# Side-chain chemistry at a nanobody interface with a Dabb family protein

Covering a surface where carboxylates lie among hydrophobic side chains poses a chemical problem: the nonpolar groups benefit from burial, while the charged groups need compensation for the water they lose. The site considered here, on a Dabb family protein from Actinomycetes, is such a surface, and the binder is a nanobody. All structures and binding outcomes below are predictions, with no experimental measurements behind them.

Target sequence: MFHHIMRFSLQDGLTVAERDEVCRQIRSLVDLPMVISSSVCQDLGNPANGFSHTAIVLFEGSADYLSYLTDPDHAVIIDFVIPRWKKAMFCDASDEFDPTLYDRIRKTISEMASTPKIIEHIAAITA

Starting nanobody: QVQLQESGGGLVQPGGSLRLSCAASGTTLALGRTGWYRQAPGKERELVASISSNDKAHYAESVEGRFTISRDNVKNTLYLQMNSLKPEDTAMYYCRDRLTRSWGQGTQVTVSS

A model of the two together, with the target as the first chain:
């Protein structure tokens, strides 16, 4: 199993409907063929950390996750979602214990179908 | 204990139809992604169709338009409706629950004139 875990907060000034749409778009990742499940929940970590939501996207393994990163439908979703995030933390975990996996993920991120502006924004909001 | 039990395979003429069933116990198929795989003699097991928890279907290119995957959440049963069958569809067909990494024992489909 590969666990893609994201803790985030939303940009100030979003309406309730806009916040709900961000969550709905993340949950819709379950419709991609390589995704087992996608959930968005209240973040219950220390409030001082400044996160409001936790999302978990589950994959059978890292090969599916790498395929997901370059999937065009994934790119459409994150092009909507990421600009609406204020702060984020990523915690990816794999039961494979592959020492090469971190570097392969970073390389695959540079190949994502999303625009370079989205990739730069991810870096800017990441704690 | 997870159990997946396939049924509905058999011998059919080209152009015919079959409906496969997979009854599940010890898991809830609606919670994850479930699908049908097939393995022909001398070939690797390949994905035929999968369905998400939101009932979104995905098909292999070779079967798109001919096969339909569905799930009955009340019966906890996965289906594959196979129409316009070809000799190339001859294989052992397996049910998979990806959330539990579980396989059924398979059901044979043979398309021969």
């Amino acid at each position: 199993m590969f666990h893609h875990i994201m803790r985030f907060s939303l940009q100030d000034g979003l309406t309730v409907a806009e916040r709900d749409e961000v969550c709905r778009q993340i949950r819709s990742l379950v419709d991609l063929p390589m995704v087992i499940s996608s959930s968005v929940c209240q973040d219950l970590g220390n409030p001082a950390n400044g996160f409001s939501h936790t999302a978990i996207v589950l994959f059978e393994g890292s090969a599916d996750y790498l395929s997901y990163l370059t999937d065009p439908d994934h790119a459409v979703i994150i092009d909507f979602v990421i600009p609406r995030w204020k702060k984020a933390m990523f915690c990816d975990a794999s039961d494979e214990f592959d020492p090469t996996l971190y570097d392969r993920i970073r390389k695959t991120i540079s190949e994502m179908a999303s625009t370079p502006k989205i990739i730069e924004h991810i870096a800017a909001i990441t704690a | 204990q997870v159990q997946l039990q396939e049924s509905g395979g058999g011998l059919v003429q080209p152009g015919g139809s079959l409906r496969l069933s997979c009854a599940a116990s010890g898991t809830t198929l609606a919670l994850g992604r479930t699908g049908w795989y097939r393995q022909a003699p001398g070939k690797e097991r390949e994905l035929v169709a999968s369905i998400s928890s939101n009932d979104k279907a995905h098909y292999a290119e070779s079967v798109e338009g001919r096969f339909t995957i569905s799930r009955d959440n009340v019966k906890n049963t996965l289906y594959l409706q196979m129409n316009s069958l070809k000799p190339e569809d001859t294989a052992m067909y397996y049910c998979r629950d990806r959330l539990t990494r579980s396989w059924g024992q398979g059901t044979q489909v043979t398309v021969s004139s």

Numbering is sequential along each chain and follows no antibody scheme. In the starting model, Arg33 of the nanobody's CDR1 hydrogen-bonds to the target backbone at Val30, Leu32, Pro33 and Val35. CDR2 meets target Asp31 and Pro33, while CDR3 reaches Met1, Ile36, Glu60, Asp64 and Asp95. Each round makes an edit to the current lead, initially the starting nanobody, and is judged against it.

1. R101K, in CDR3, is predicted to diminish binding. Arg101 rests against target Met1 and forms a salt bridge with Asp95, whereas the lysine variant cannot be placed with confidence. Since lysine keeps the positive charge, the reach or flat shape of arginine's guanidinium group probably matters too.

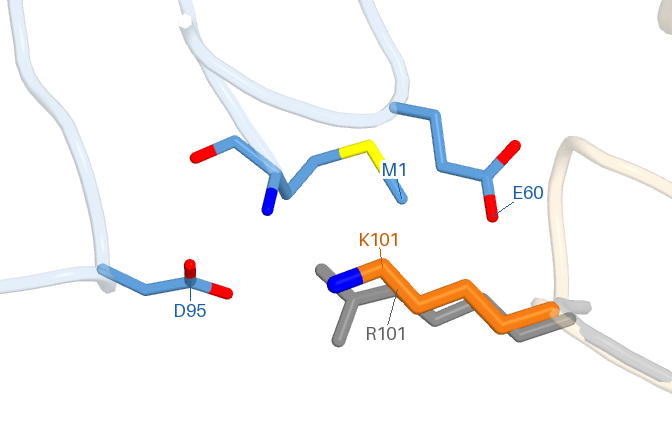
R101K near Met1, Glu60 and Asp95, with the old side chain in gray, the new one in orange and the target's residues in blue. Only one of the repeated predictions is pictured each time, with dashes for its possible hydrogen bonds; the text counts only contacts that most of the models share.

2. R101I, at the same position, is predicted to diminish binding sharply. No reliable pose emerges, but a short, branched hydrocarbon cannot replace the salt bridge to target Asp95. Any packing it might offer Met1 appears insufficient, and Arg101 stays.

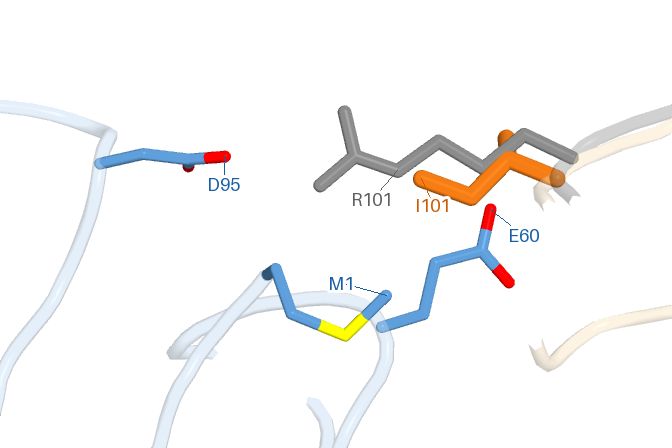
R101I with target Met1, Glu60 and Asp95.

3. With S52I in CDR2, predicted binding is greatly diminished. The serine hydroxyl hydrogen-bonds to target Asp31, and isoleucine removes that donor while adding bulk beside a carboxylate. Either change could be responsible, as the variant's placement is uncertain.

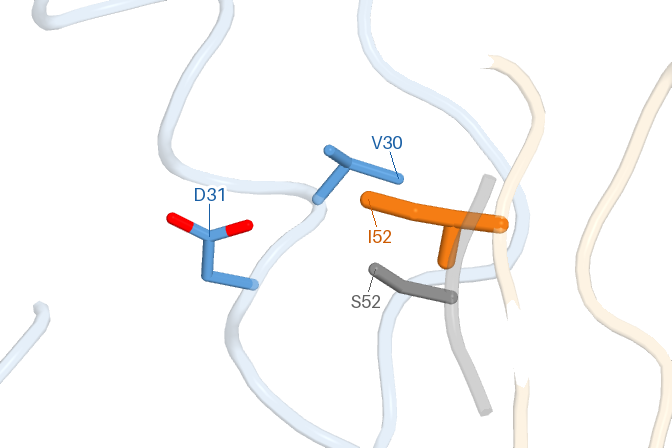
S52I beside target Val30 and Asp31.

4. The CDR2 edit K56Y is predicted to diminish binding markedly. Lys56 lies against target Asp31, where a flexible, positive side chain plausibly suits the acidic surroundings better than a neutral ring. The model gives no dependable position for the tyrosine.

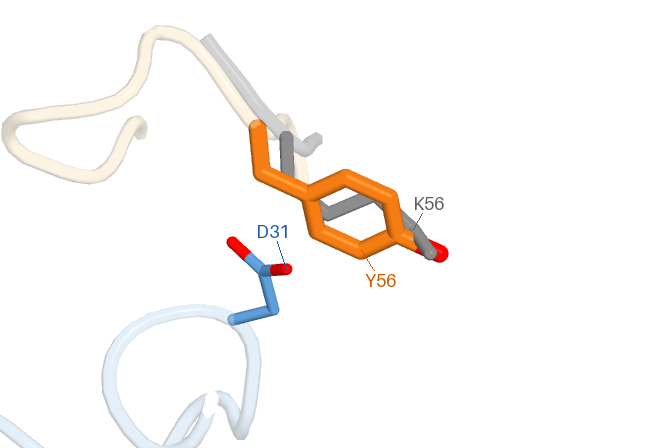
K56Y next to target Asp31.

5. S53D, also in CDR2, greatly diminishes predicted binding. Ser53 only grazes target Val30, and the variant has no trustworthy bound arrangement. A carboxylate would presumably be a poor neighbour for both the nonpolar valine and the adjacent Asp31.

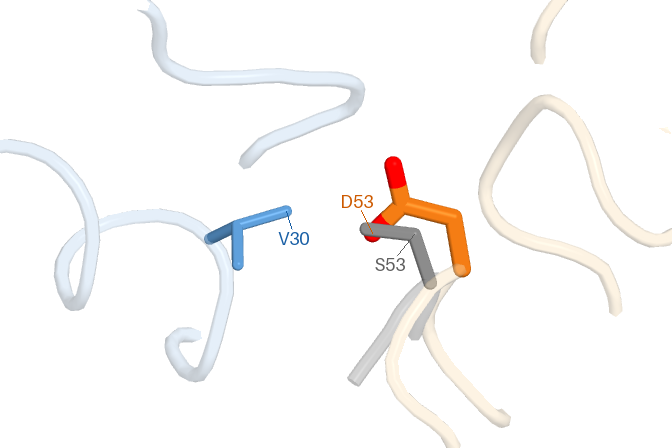
S53D with target Val30.

6. R96N, in CDR3, is predicted to diminish binding by a wide margin. Arg96 forms a salt bridge with target Glu60, which the shorter, neutral asparagine cannot reproduce. Loss of that pairing is the likely cause, although the new contacts are unresolved.

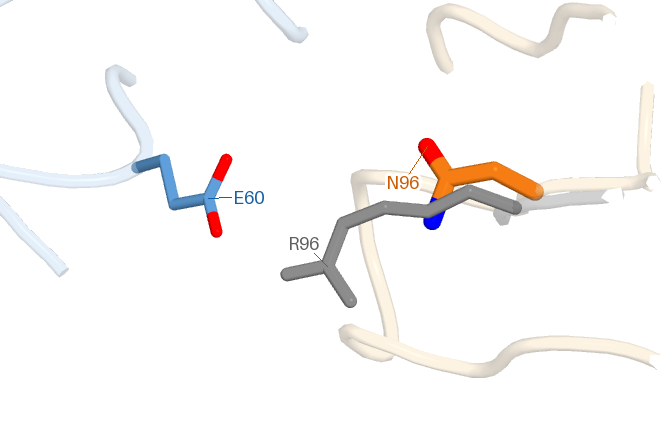
R96N near target Glu60.

7. S53V, in CDR2, is predicted to boost binding. Where serine hardly reaches target Val30, valine packs against it, and the neighbouring nanobody residue Asn54 gains packing against target Asp31. A small hydrophobic group seems to match this nonpolar spot on the helix. The edit is carried forward into the current lead.

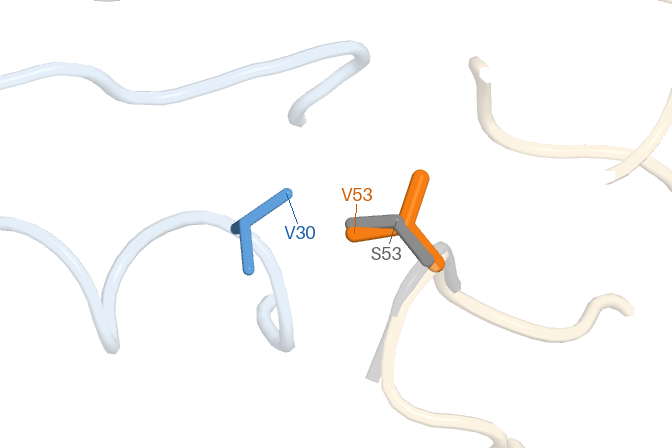
S53V with target Val30.

8. For L99E in CDR3, the prediction is strongly diminished binding. Leu99 makes hydrophobic contact with Ile36 on a target strand. The variant cannot be positioned reliably, but burying a charge against isoleucine, on an already acidic surface, would probably be costly.

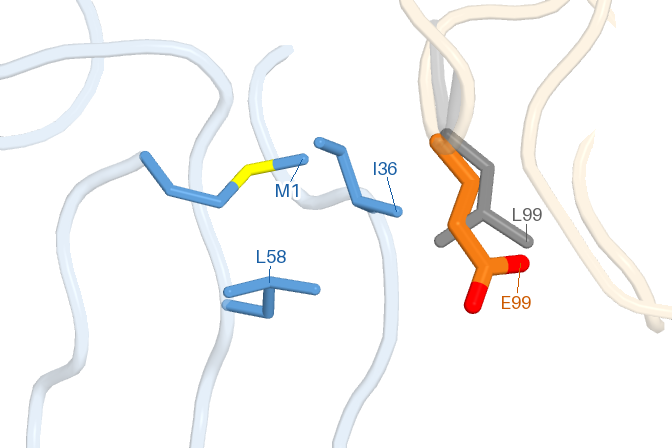
L99E among target Met1, Ile36 and Leu58.

9. R96K, in CDR3, boosts predicted binding. Lysine keeps the salt bridge that arginine makes with target Glu60. Together with round 6, this suggests that the position needs a positive charge, though the contacts do not explain the preference for lysine. R96K joins S53V in the current lead.

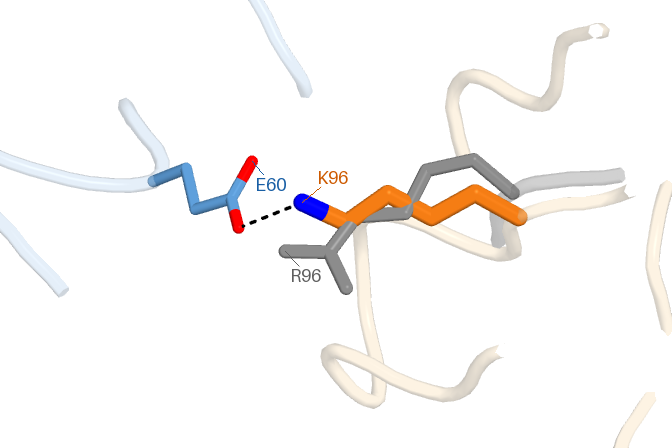
R96K near target Glu60.

10. The CDR3 edit R98I is predicted to diminish binding severely. Arg98 forms salt bridges with target Glu60 and Asp64, hydrogen-bonds to the Pro33 backbone and leans on Ile36. Isoleucine packs against Ile36 and Glu60 but makes none of those polar interactions. The lost charge pairing probably outweighs a new hydrogen bond from nanobody Arg101 to the target's Glu60 backbone.

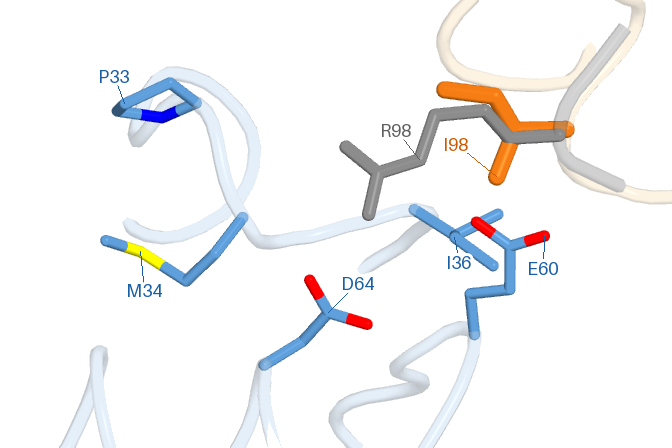
R98I with target Pro33, Ile36, Glu60 and Asp64.

11. R98K, at the same position, is predicted to boost binding. Lysine preserves the contact with target Ile36 and the salt bridges to Glu60 and Asp64, while giving up the hydrogen bond to Pro33. The charge therefore appears important and that bond dispensable, although no added contact accounts for the gain. The current lead now carries S53V, R96K and R98K.

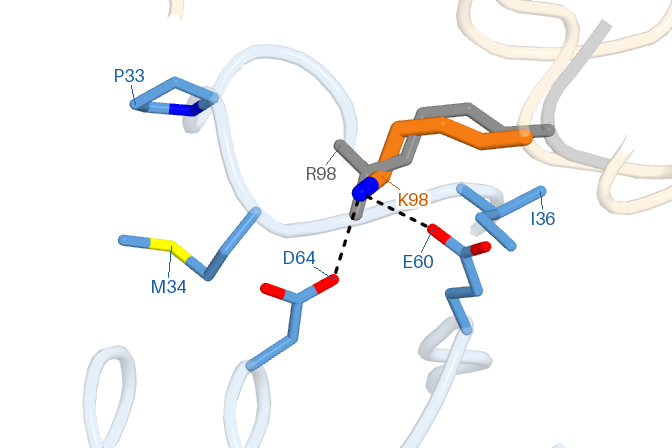
R98K with target Pro33, Ile36, Glu60 and Asp64.

12. With S50V in CDR2, binding is predicted to diminish steeply. Valine turns serine's marginal contact with target Pro33 into packing, but nanobody Arg33 loses a hydrogen bond that it makes to the target's Asp31 backbone in the current lead. The added bulk may disturb the fit of that arginine.

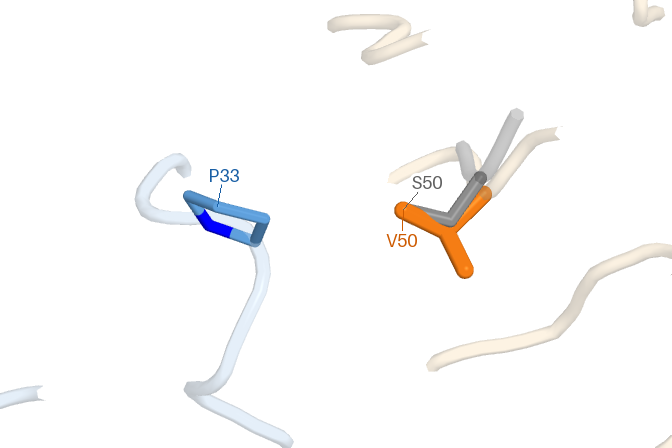
S50V beside target Pro33.

13. L99W, in CDR3, is predicted to diminish binding. Tryptophan retains leucine's contact with target Ile36 and also reaches Leu58, so the contacts alone do not explain the decline. Read alongside round 8, the result suggests a preference for a nonpolar side chain of moderate size.

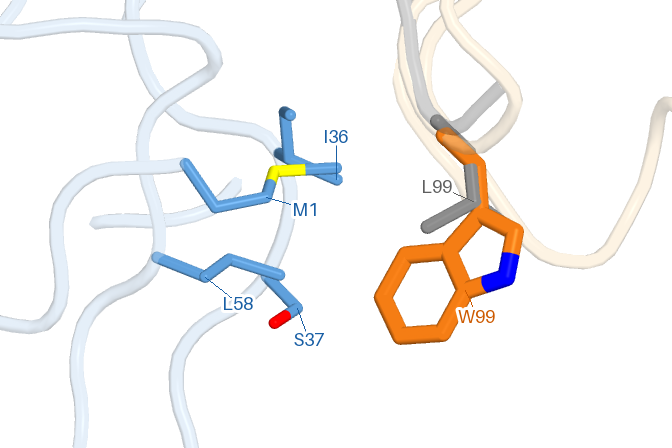
L99W among target Met1, Ile36, Ser37 and Leu58.

14. G32F, in CDR1, heavily diminishes predicted binding. Glycine scarcely meets target Ile36, whereas phenylalanine lies against Ile36 and Ser37, and nanobody Arg33 gains a backbone-to-backbone hydrogen bond with Ile36. However, nanobody Lys98 loses its salt bridges to target Glu60 and Asp64. Accommodating the ring apparently sacrifices more valuable interactions in CDR3.

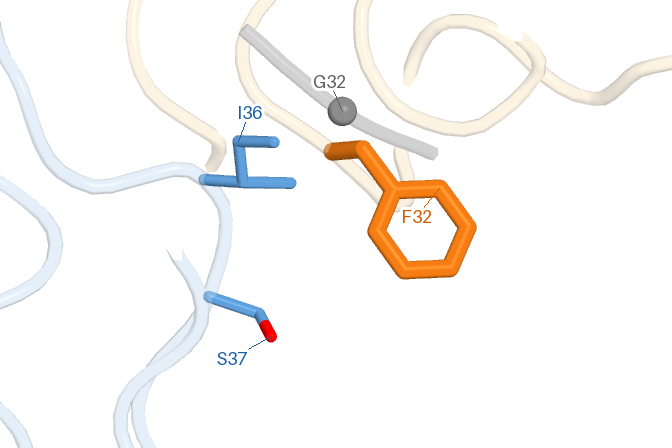
G32F with target Ile36 and Ser37.

15. The CDR2 edit H58R is predicted to diminish binding greatly. Arginine keeps histidine's packing against target Pro33, and adds a hydrogen bond to the Asp31 backbone and a salt bridge with Asp73. These gains leave the outcome unexplained. One possibility is that desolvating and ordering the long, charged side chain costs more than they return.

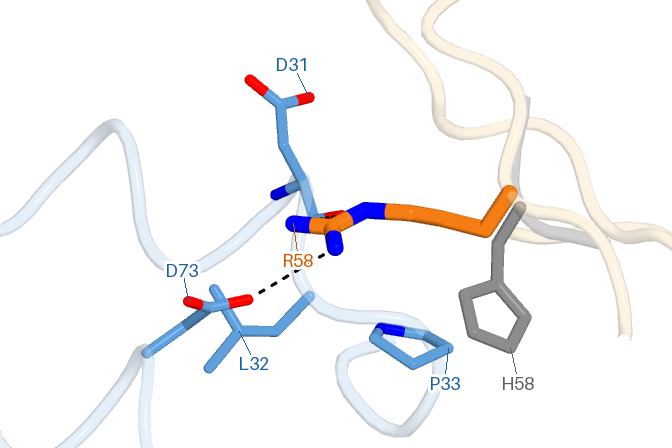
H58R with target Asp31, Leu32, Pro33 and Asp73.

16. For H58M, at the same position, predicted binding is diminished. Methionine and histidine both contact target Pro33, so no lost partner explains the difference. Histidine's compact ring may sit against proline better than the flexible chain of either methionine or arginine.

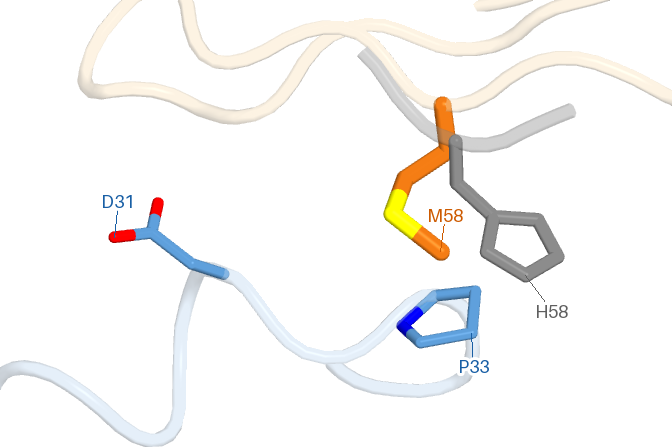
H58M near target Asp31 and Pro33.

17. S52E, in CDR2, is predicted to diminish binding sharply. In the current lead, Ser52 both hydrogen-bonds to and packs against target Asp31. The variant has no reliable pose, but glutamate would probably bring like charges together. As in round 3, a small hydrogen-bond donor seems better suited here.

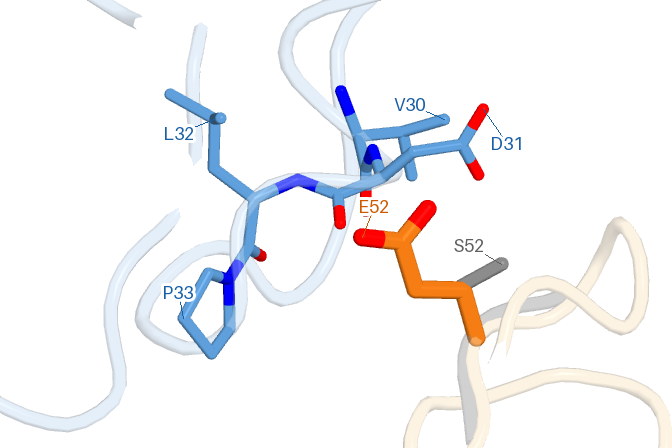
S52E laid onto the earlier design's pose, with target Val30, Asp31, Leu32 and Pro33.

The best design overall is the lead from round 11, which combines S53V, R96K and R98K. It is predicted to bind far better than the starting nanobody, and its interface is modelled with moderate confidence.

Final nanobody: QVQLQESGGGLVQPGGSLRLSCAASGTTLALGRTGWYRQAPGKERELVASISVNDKAHYAESVEGRFTISRDNVKNTLYLQMNSLKPEDTAMYYCKDKLTRSWGQGTQVTVSS

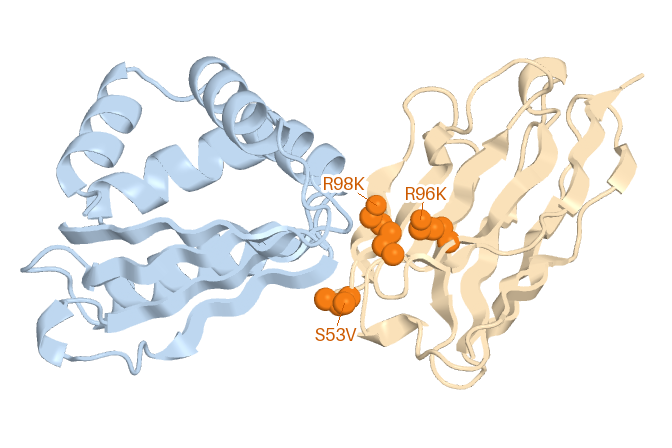
The whole final complex, with the target in pale blue, the nanobody in pale orange and the side chains changed by S53V, R96K and R98K as orange spheres.

Against this target, the predictions favor positive CDR3 side chains matched to the acidic residues: lysine at 96 for Glu60, lysine at 98 for Glu60 and Asp64, and arginine at 101 for Asp95. Around target Asp31, they favor the nanobody's small donor Ser52 and flexible Lys56. Nanobody Asn54 also hydrogen-bonds to that aspartate, and Arg33 to the surrounding backbone, although neither is tested by an edit. The nonpolar spots are best met by modest side chains, with nanobody Val53 on target Val30, His58 on Pro33 and Leu99 on Ile36.

The predictions disfavor removing the positive charges at nanobody positions 56, 96, 98 and 101, introducing carboxylates at 52, 53 or 99, and adding bulk at 32, 50, 52 or 99. An extra contact does not by itself improve predicted binding, particularly when it comes at the expense of the backbone hydrogen bonds made by Arg33 or the salt bridges made by Lys98.